The binder covers a patch on RsmD, the 16S rRNA (guanine(966)-N(2))-methyltransferase of Alphaproteobacteria, made up of one face of a helix, the loop that follows it and part of a neighboring strand. The binder is an antibody Fv with a heavy chain (HC) and a light chain (LC). All structures and changes in binding described here are predictions, not measurements.

Target sequence: MRIISGKFKGKKLFSPNNNKIRPTSDRAKEMIFNTLNSYFLDKKIKFSDLIVLDCFCGSGAIGLEFLSRGSKEIIFVDNSSESIELAKKNYFLFNESQKVKFLNIHYKELNFIKPKVNFFYLDPPYKKMDVKNILSSFSIRKILAPNVLGIIELPIEEELNCIDGYEIWKKKKVSKSLFYFLEKLN

Starting design: VH: QVQLVQSGAEVKKPGASVKVSCKVSGYSITDLTIHWVRQAPGKGLEWMGGFYFNIDKIIYAQKFQGRVTMTEDTSTDTAYMELSSLRSEDTAVYYCATSPDLRPLSVKWDPWGQGTLVTVSS VL: QSVVTQPPSVSAAPGQKVTISCSGSSSNIGKGYVSWYQQLPGTAPKLLIYDNNKRPSGIPDRFSGSKSGTSATLGITGLQTGDEADYYCGTTDISTLETVFGGGTKLTVL

Folding the sequences together gives this model.
Amino acid sequence: MRIISGKFKGKKLFSPNNNKIRPTSDRAKEMIFNTLNSYFLDKKIKFSDLIVLDCFCGSGAIGLEFLSRGSKEIIFVDNSSESIELAKKNYFLFNESQKVKFLNIHYKELNFIKPKVNFFYLDPPYKKMDVKNILSSFSIRKILAPNVLGIIELPIEEELNCIDGYEIWKKKKVSKSLFYFLEKLN
Amino acid sequence: QVQLVQSGAEVKKPGASVKVSCKVSGYSITDLTIHWVRQAPGKGLEWMGGFYFNIDKIIYAQKFQGRVTMTEDTSTDTAYMELSSLRSEDTAVYYCATSPDLRPLSVKWDPWGQGTLVTVSS
Amino acid sequence: QSVVTQPPSVSAAPGQKVTISCSGSSSNIGKGYVSWYQQLPGTAPKLLIYDNNKRPSGIPDRFSGSKSGTSATLGITGLQTGDEADYYCGTTDISTLETVFGGGTKLTVL
Repeated sequence: MRIISGKFKGKKLFSPNNNKIRPTSDRAKEMIFNTLNSYFLDKKIKFSDLIVLDCFCGSGAIGLEFLSRGSKEIIFVDNSSESIELAKKNYFLFNESQKVKFLNIHYKELNFIKPKVNFFYLDPPYKKMDVKNILSSFSIRKILAPNVLGIIELPIEEELNCIDGYEIWKKKKVSKSLFYFLEKLN
Repeated sequence: QVQLVQSGAEVKKPGASVKVSCKVSGYSITDLTIHWVRQAPGKGLEWMGGFYFNIDKIIYAQKFQGRVTMTEDTSTDTAYMELSSLRSEDTAVYYCATSPDLRPLSVKWDPWGQGTLVTVSS
Repeated sequence: QSVVTQPPSVSAAPGQKVTISCSGSSSNIGKGYVSWYQQLPGTAPKLLIYDNNKRPSGIPDRFSGSKSGTSATLGITGLQTGDEADYYCGTTDISTLETVFGGGTKLTVL
């Protein structure tokens, strides 16, 4: 597994020791960031303005793609200490002083973030109904910016038709996963 | 600028432990990395481990794994290194070193503490 | 175990040039960043070079560093008697994330 584009293009990441950490495939990352590149160009959004929450970060592969593209700050969250330690190891390979935070906590323990997150990535493990609970928790804890964008990854069995307060402006399938691209309404 | 002041020299018996302190002034310890390096008499520098406080990560050199513990007290901006099960080969000057440059692969450590002599004698 | 090798000693006359080598592997010097430290007798090491070839503020330009492949070099020109010291290269091994120092090189100014 390696970084697809940006300052660290081609950098090989440490792999998980076991099956508990499931890194996003290079094919999925290519699709995600091609889709984001087109949307960002159209909307005049720069990666350098993003405060990114990589929730359920696993190996940190997604957050590290944003770091490689020059994002302002990346917040890595995972309840698994093994995931957080792997993400930290991968971060070391970048030899960067950009702002990063690693939080080995449950998403409900996220509190008060300054500046607020304006991009999120959610890859909850085997979650069927948790996405709405996760977004509700973020709203109650006021961690999201008013114009937040996001991506939700779910198994193909978990079709998502709507989320209150968000527009799904793109839906993509890669292998056994569906990727929902969100924009907060208003 | 940043200054590091270490605790004074210590004499220990084999099998004991030693805890060396490194007080940081002029900077918050939370914005630094702290590294511990020892040097036996007439020998070279030997890295023992590093504490990357900004991301709450400690890496111990494999040689010292299980015998070394690195801790910090943010209320006093003080870092600690404790080495257990001391042997005569552990007689050395122990240095702390820091970097405000948070790039983890850049061995860009400035300043260093004055060093703490630990003598292990039977 | 990650290893970085330096010659044990070098010598040169005042005003002359000397180079000190540092040899390693692809996982340490090859893919990592090399720093050089000067240690005068009885003192803590002092940073001379970082990121292969950069000088901190206050280090004169007669000290230079370079890296090629798995080797690094410290150059010292216009040698002074005050340059008599031990010199260490250091780098991080990206496979273990451990920092490794060379064994040190004693510079004698004759």

Numbering runs sequentially along each chain rather than by an antibody scheme. Binder residues are marked HC or LC, and unmarked residues belong to the target.

The helix presents Lys88, Lys89, Tyr91, Phe92 and Leu93, the loop continues with Asn95, Glu96 and Ser97, and the strand supplies Phe102. At the outset, CDR-H2 and CDR-L3 lie against the helix, CDR-H3 spans helix and loop, and CDR-L1 meets Asn95. Each trial is made on, and compared with, the best design so far, called the reference.

## Trial 1: HC L105M

If we introduce HC L105M, the prediction is looser binding. In CDR-H3, HC Leu105 rests against Phe92, Leu93 and Asn95 and makes a backbone hydrogen bond with Asn95. Methionine, also nonpolar but unbranched and more flexible, keeps all of this, so the contacts do not explain the loss. The starting design remains the reference.

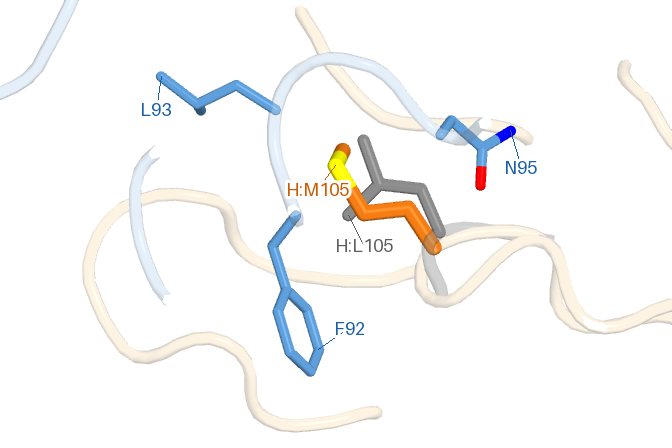
HC L105M beside Phe92, Leu93 and Asn95, with the old side chain in gray, the new one in orange and target residues in blue. Each close-up shows one of several predicted models, with close polar atoms joined by dashes; the discussion ignores those that don't recur across predictions.

## Trial 2: HC I55L + HC P104V

HC I55L + HC P104V is likely, relative to the reference, to be very detrimental to binding. HC Ile55 in CDR-H2 lies against Tyr91, Phe92 and Phe102 and has a backbone hydrogen bond to Lys88, while HC Pro104 in CDR-H3 meets Phe92 and Asn95. The variant cannot be placed reliably on the target. Moving a branch point or removing proline's backbone restraint could each spoil the fit, and neither edit is kept.

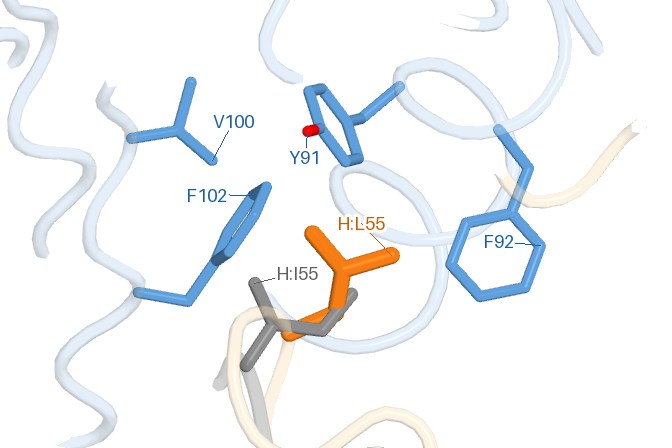
HC I55L, with the variant laid onto the reference pose, near Tyr91, Phe92, Val100 and Phe102.

## Trial 3: HC L105Q

The modeled complex suggests that HC L105Q loosens binding. Glutamine adds hydrogen bonds to the backbone of Phe92 and Leu93 but gives up leucine's packing against Leu93. Elsewhere, HC Ile55 and HC Lys57 lose Phe92, and HC Ser106 loses its backbone hydrogen bond to Asn95. An amide must shed water to enter an interface, and here its new bonds apparently fail to repay that cost and the lost contacts. The edit is dropped.

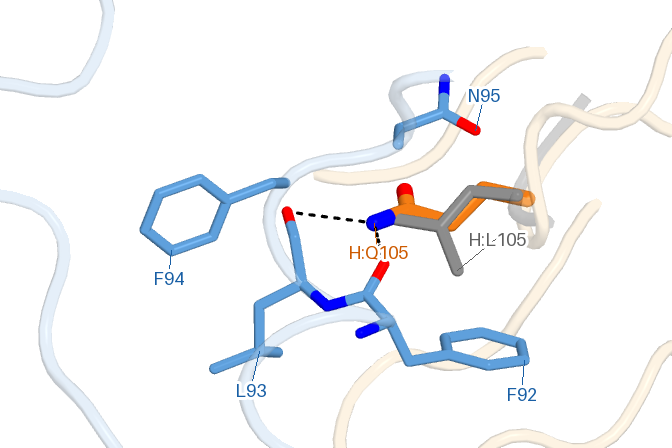
HC L105Q with Phe92, Leu93, Phe94 and Asn95.

## Trial 4: HC Y52D

If the binder undergoes HC Y52D, its complex is expected to form far less readily. HC Tyr52 in CDR-H2 sets its ring against Phe92, whereas the aspartate variant has no dependable pose. A short, charged side chain is probably a poor substitute for an aromatic surface beside a phenyl ring. The tyrosine stays.

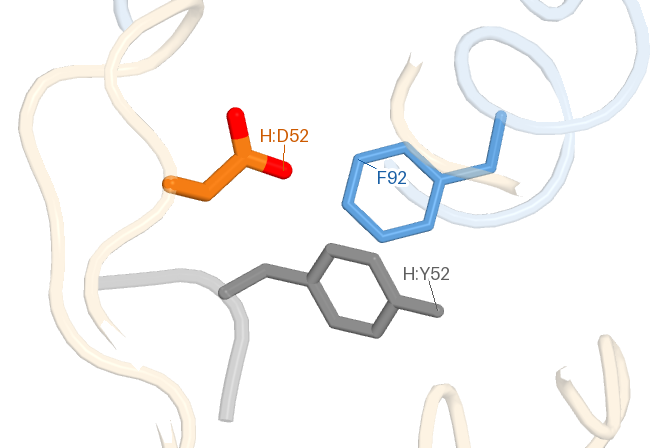
HC Y52D next to Phe92.

## Trial 5: LC Y33Q

In terms of predicted binding, LC Y33Q is a step backward. LC Tyr33 in CDR-L1 leans on Asn95, which glutamine only grazes. HC Leu105 also loses its packing with Phe92 and Leu93, and HC Ser106 loses a hydrogen bond to Asn95. The broad ring may therefore brace CDR-H3 as well as touch the target, and it is retained.

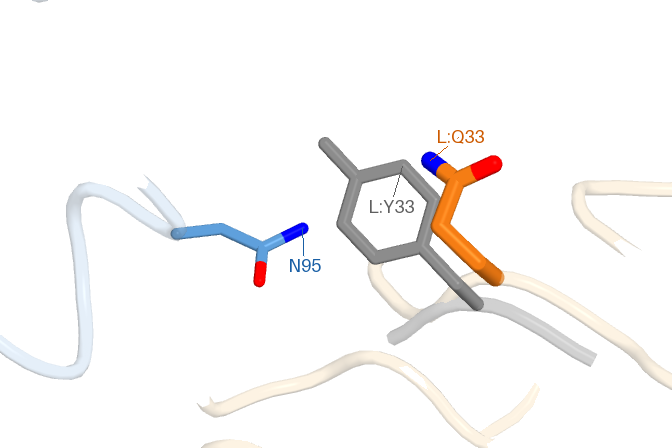
LC Y33Q next to Asn95.

## Trial 6: HC K57L

If we introduce HC K57L, we expect tighter binding. HC Lys57 in CDR-H2 forms a salt bridge with Glu85 and lies along Lys88 and Phe92, and leucine keeps only the Lys88 contact. LC Leu97 gains Phe14, while HC Ile55 and HC Ile59 lose Phe92 and HC Arg103 loses Glu96.

With so much lost, the contacts alone do not account for the gain. Exposed salt bridges are often worth little, and leucine may cover the hydrocarbon stem of Lys88 without bringing a like charge near it. This variant becomes the reference.

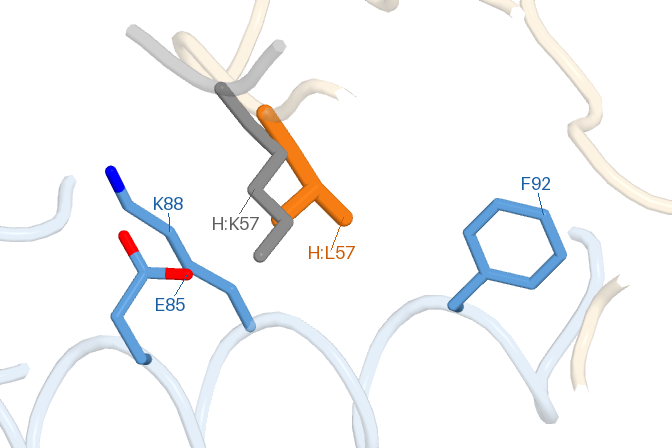
HC K57L with Glu85, Lys88 and Phe92.

## Trial 7: HC L102I + LC I94T

HC L102I + LC I94T is likely to be beneficial for binding. In CDR-H3, HC Leu102 only brushes Glu96 and Ser97, whereas isoleucine settles against Ser97 and Gln98. In CDR-L3, position LC 94 skims Phe14 and Leu93 both before and after the change. Closer packing on the target loop is a plausible cause, but the effects of the edits cannot be separated. Both enter the reference.

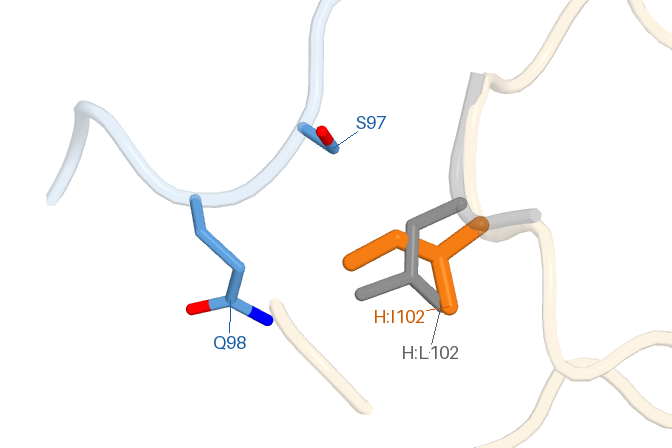
HC L102I beside Ser97 and Gln98.

## Trial 8: HC L57Y

The modeled complex suggests that HC L57Y loosens binding. In the current reference, HC Leu57 touches Phe92 as well as Lys88. Tyrosine keeps these contacts and adds packing and a hydrogen bond with Glu85, while HC Ile59 regains Phe92. The extra contacts leave the loss unexplained, though as with lysine, reaching Glu85 brings no evident advantage. The leucine stays.

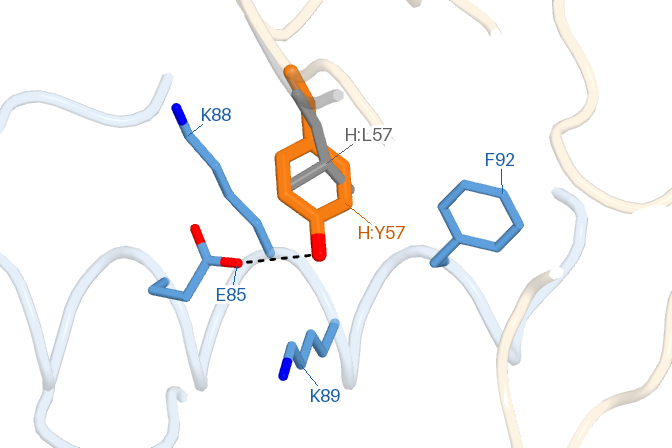
HC L57Y with Glu85, Lys88, Lys89 and Phe92.

## Trial 9: HC I59W + HC P104V

If the binder undergoes HC I59W + HC P104V, its complex is predicted to form much less readily. HC Ile59 in CDR-H2 sits just within reach of Lys89 and Phe92, and HC Pro104 rests on Phe92 and Asn95. The variant yields no trustworthy pose. Valine at HC 104 is shared with trial 2, which casts suspicion on it, but the bulky tryptophan could also be responsible. Both edits are discarded.

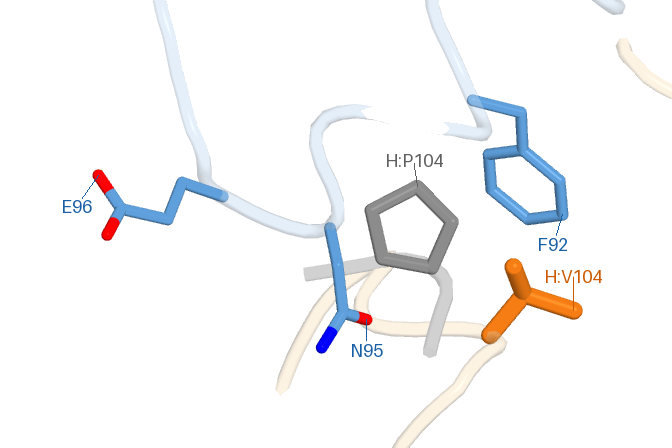
HC P104V with Phe92, Asn95 and Glu96.

## Trial 10: HC P104R

In terms of predicted binding, HC P104R is a large step backward. Arginine packs with Tyr91 and Phe92, hydrogen-bonds to the backbone of Phe92 and Glu96, and has a backbone hydrogen bond with Asn95, though proline's packing on Asn95 is gone. This single edit shows that the position is sensitive in its own right. Proline probably holds CDR-H3 in a shape that fits, a benefit that added polar bonds do not replace. It is retained.

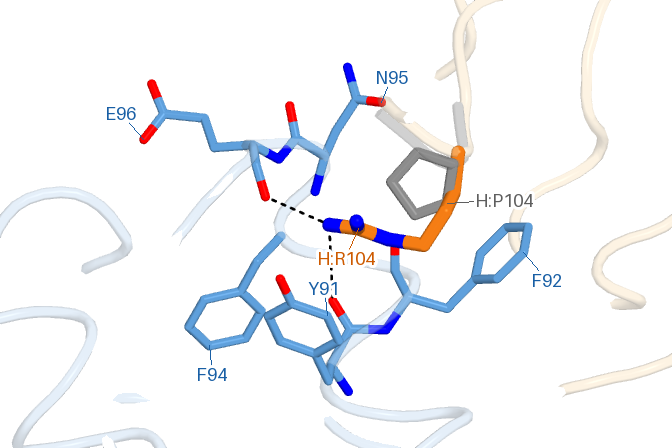
HC P104R among Tyr91, Phe92, Phe94, Asn95 and Glu96.

## Trial 11: HC I59Q

If we introduce HC I59Q, the computed result is looser binding. Isoleucine and glutamine both make only glancing contact with Lys89 and Phe92, so the contacts offer no clear cause. Isoleucine may support the surrounding CDR-H2 residues better, and it stays.

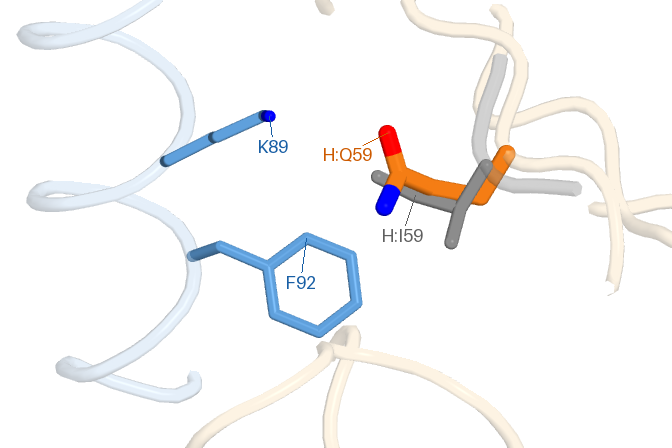
HC I59Q near Lys89 and Phe92.

## Trial 12: HC Y52G

HC Y52G is likely to be strongly detrimental to binding. The tyrosine's contact with Phe92 disappears, and glycine makes no lasting contact in its place. Since glycine brings no charge, the large losses here and with aspartate are most simply attributed to the missing ring. The reference is unchanged.

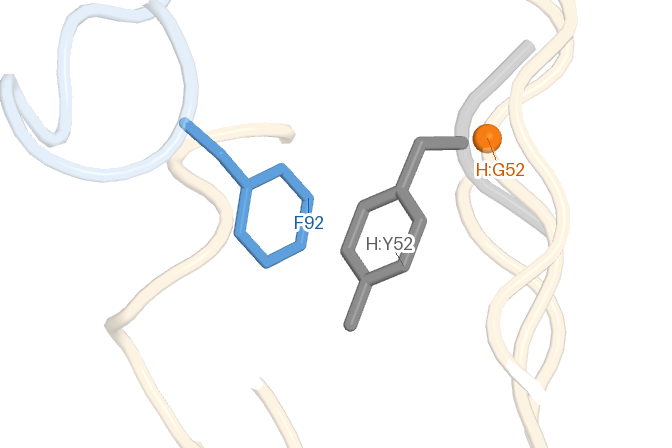
HC Y52G next to Phe92.

## Trial 13: HC L57Y + LC L97M

The modeled complex suggests that HC L57Y + LC L97M greatly loosens binding. HC Tyr57 again extends the leucine's packing to Glu85, this time without a hydrogen bond. In CDR-L3, LC Leu97 touches Phe14, Lys89 and Phe92, and methionine lets go of Lys89. HC Ile55 and HC Ile59 gain Phe92 as HC Leu105 loses it. The setback exceeds that of HC L57Y alone, suggesting that the methionine adds a cost, at least in this pairing. Neither edit is kept.

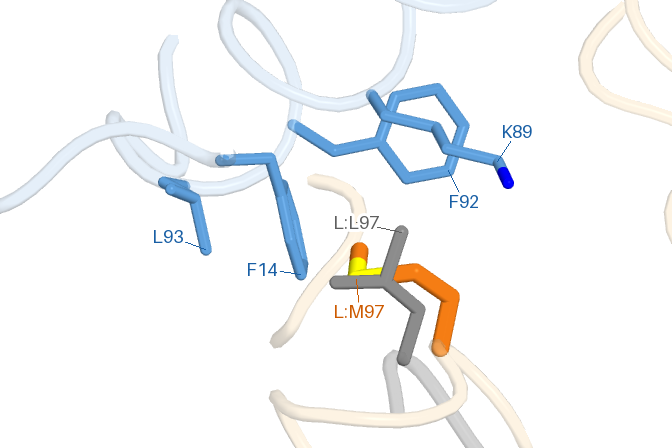
LC L97M with Phe14, Lys89, Phe92 and Leu93.

## Trial 14: LC L97Q

If the binder undergoes LC L97Q, its complex is expected to form less readily. Glutamine holds on to Phe92 but loses Phe14 and Lys89, and new Phe92 contacts from HC Ile59 and LC Thr92 evidently do not compensate. Branched, nonpolar leucine seems to span these target residues better than either unbranched replacement, and it stays.

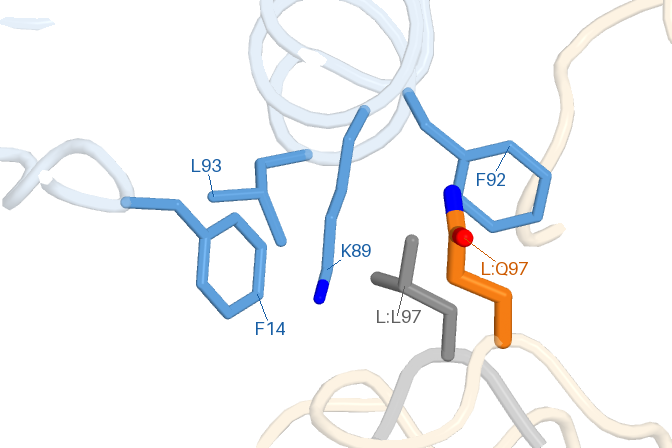
LC L97Q with Phe14, Lys89, Phe92 and Leu93.

## Trial 15: HC L105M

In terms of predicted binding, HC L105M is an improvement over the reference. Here HC Leu105 rests on Phe92 and Asn95 but no longer on Leu93. Methionine restores that contact and preserves the backbone hydrogen bond to Asn95. LC Thr92 gains Phe92 and LC Leu97 gains Leu93, while HC Leu57 loses Phe92.

The same edit is unfavorable in trial 1, where leucine already reaches Leu93. The intervening edits may have opened a gap that the longer side chain can fill. This variant becomes the reference.

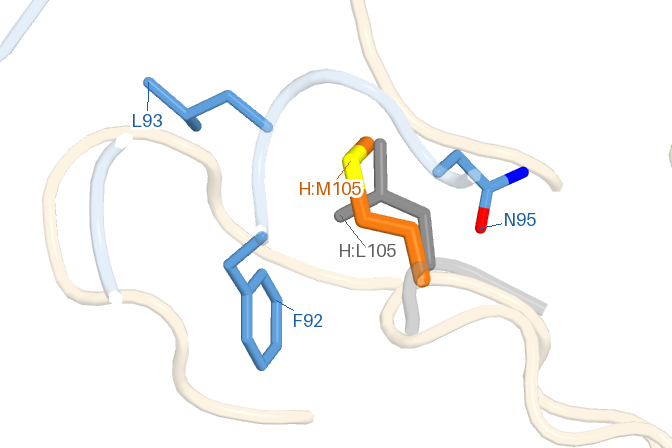
HC L105M beside Phe92, Leu93 and Asn95.

## Trial 16: LC G32S

If we introduce LC G32S, the prediction is essentially steady binding. Neither glycine nor serine at this CDR-L1 position keeps a contact with the target, so the added hydroxyl presumably has little to affect. The edit is not adopted.

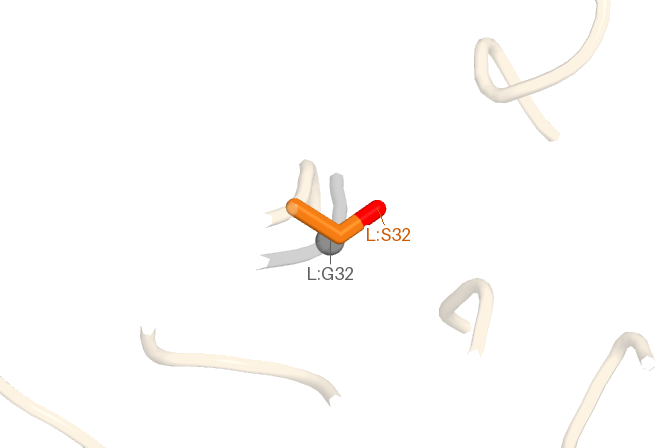
LC G32S, with no target residue close enough to be drawn.

## Trial 17: HC D56G

HC D56G is likely to be about neutral for binding. HC Asp56 in CDR-H2 has a backbone hydrogen bond with Lys88, and glycine preserves it. The carboxylate therefore appears to contribute little, despite the nearby positive charge. The reference keeps its aspartate.

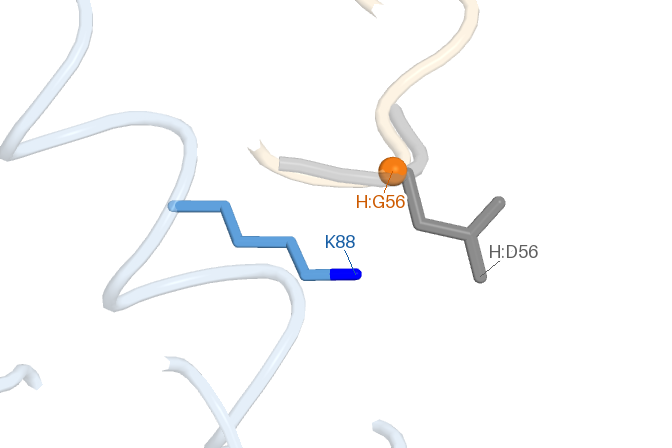
HC D56G next to Lys88.

## What the target asks of a binder

The best design is that of trial 15, carrying HC K57L + HC L102I + HC L105M + LC I94T. It is predicted to bind far better than the starting design, with a confidently modeled interface.

Final design: VH: QVQLVQSGAEVKKPGASVKVSCKVSGYSITDLTIHWVRQAPGKGLEWMGGFYFNIDLIIYAQKFQGRVTMTEDTSTDTAYMELSSLRSEDTAVYYCATSPDIRPMSVKWDPWGQGTLVTVSS VL: QSVVTQPPSVSAAPGQKVTISCSGSSSNIGKGYVSWYQQLPGTAPKLLIYDNNKRPSGIPDRFSGSKSGTSATLGITGLQTGDEADYYCGTTDTSTLETVFGGGTKLTVL

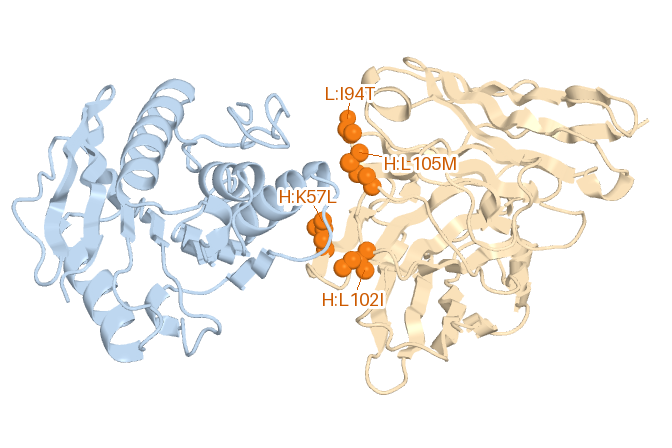
The whole final complex, with the target in pale blue, the binder in pale orange and side chains that differ from the start as orange spheres.

The predictions favor a largely nonpolar cradle around Phe92, extending to Leu93 and Asn95. Its most sensitive tested parts are the aromatic ring of HC Tyr52 and the rigid HC Pro104. They also favor tyrosine at LC 33 against Asn95, leucine at LC 97 across Phe14 and the helix, and a nonpolar side chain at HC 105 that reaches Leu93, with the choice of leucine or methionine depending on the rest of the binder.

Around this center, leucine is preferred at HC 57 beside Lys88, and isoleucine over glutamine at HC 59. HC Ile55 covers Tyr91 and Phe102 but is never changed alone, and HC Ile102 and LC Thr94 are supported only as a pair. HC 56 and LC 32 tolerate the small substitutions tried.

The predictions disfavor removing the tyrosine rings or the proline, putting glutamine in place of the aliphatic residues around Phe92, and reaching for Glu85 from HC 57. On this surface, added hydrogen bonds repeatedly fail to make up for a side chain that appears to fit less well.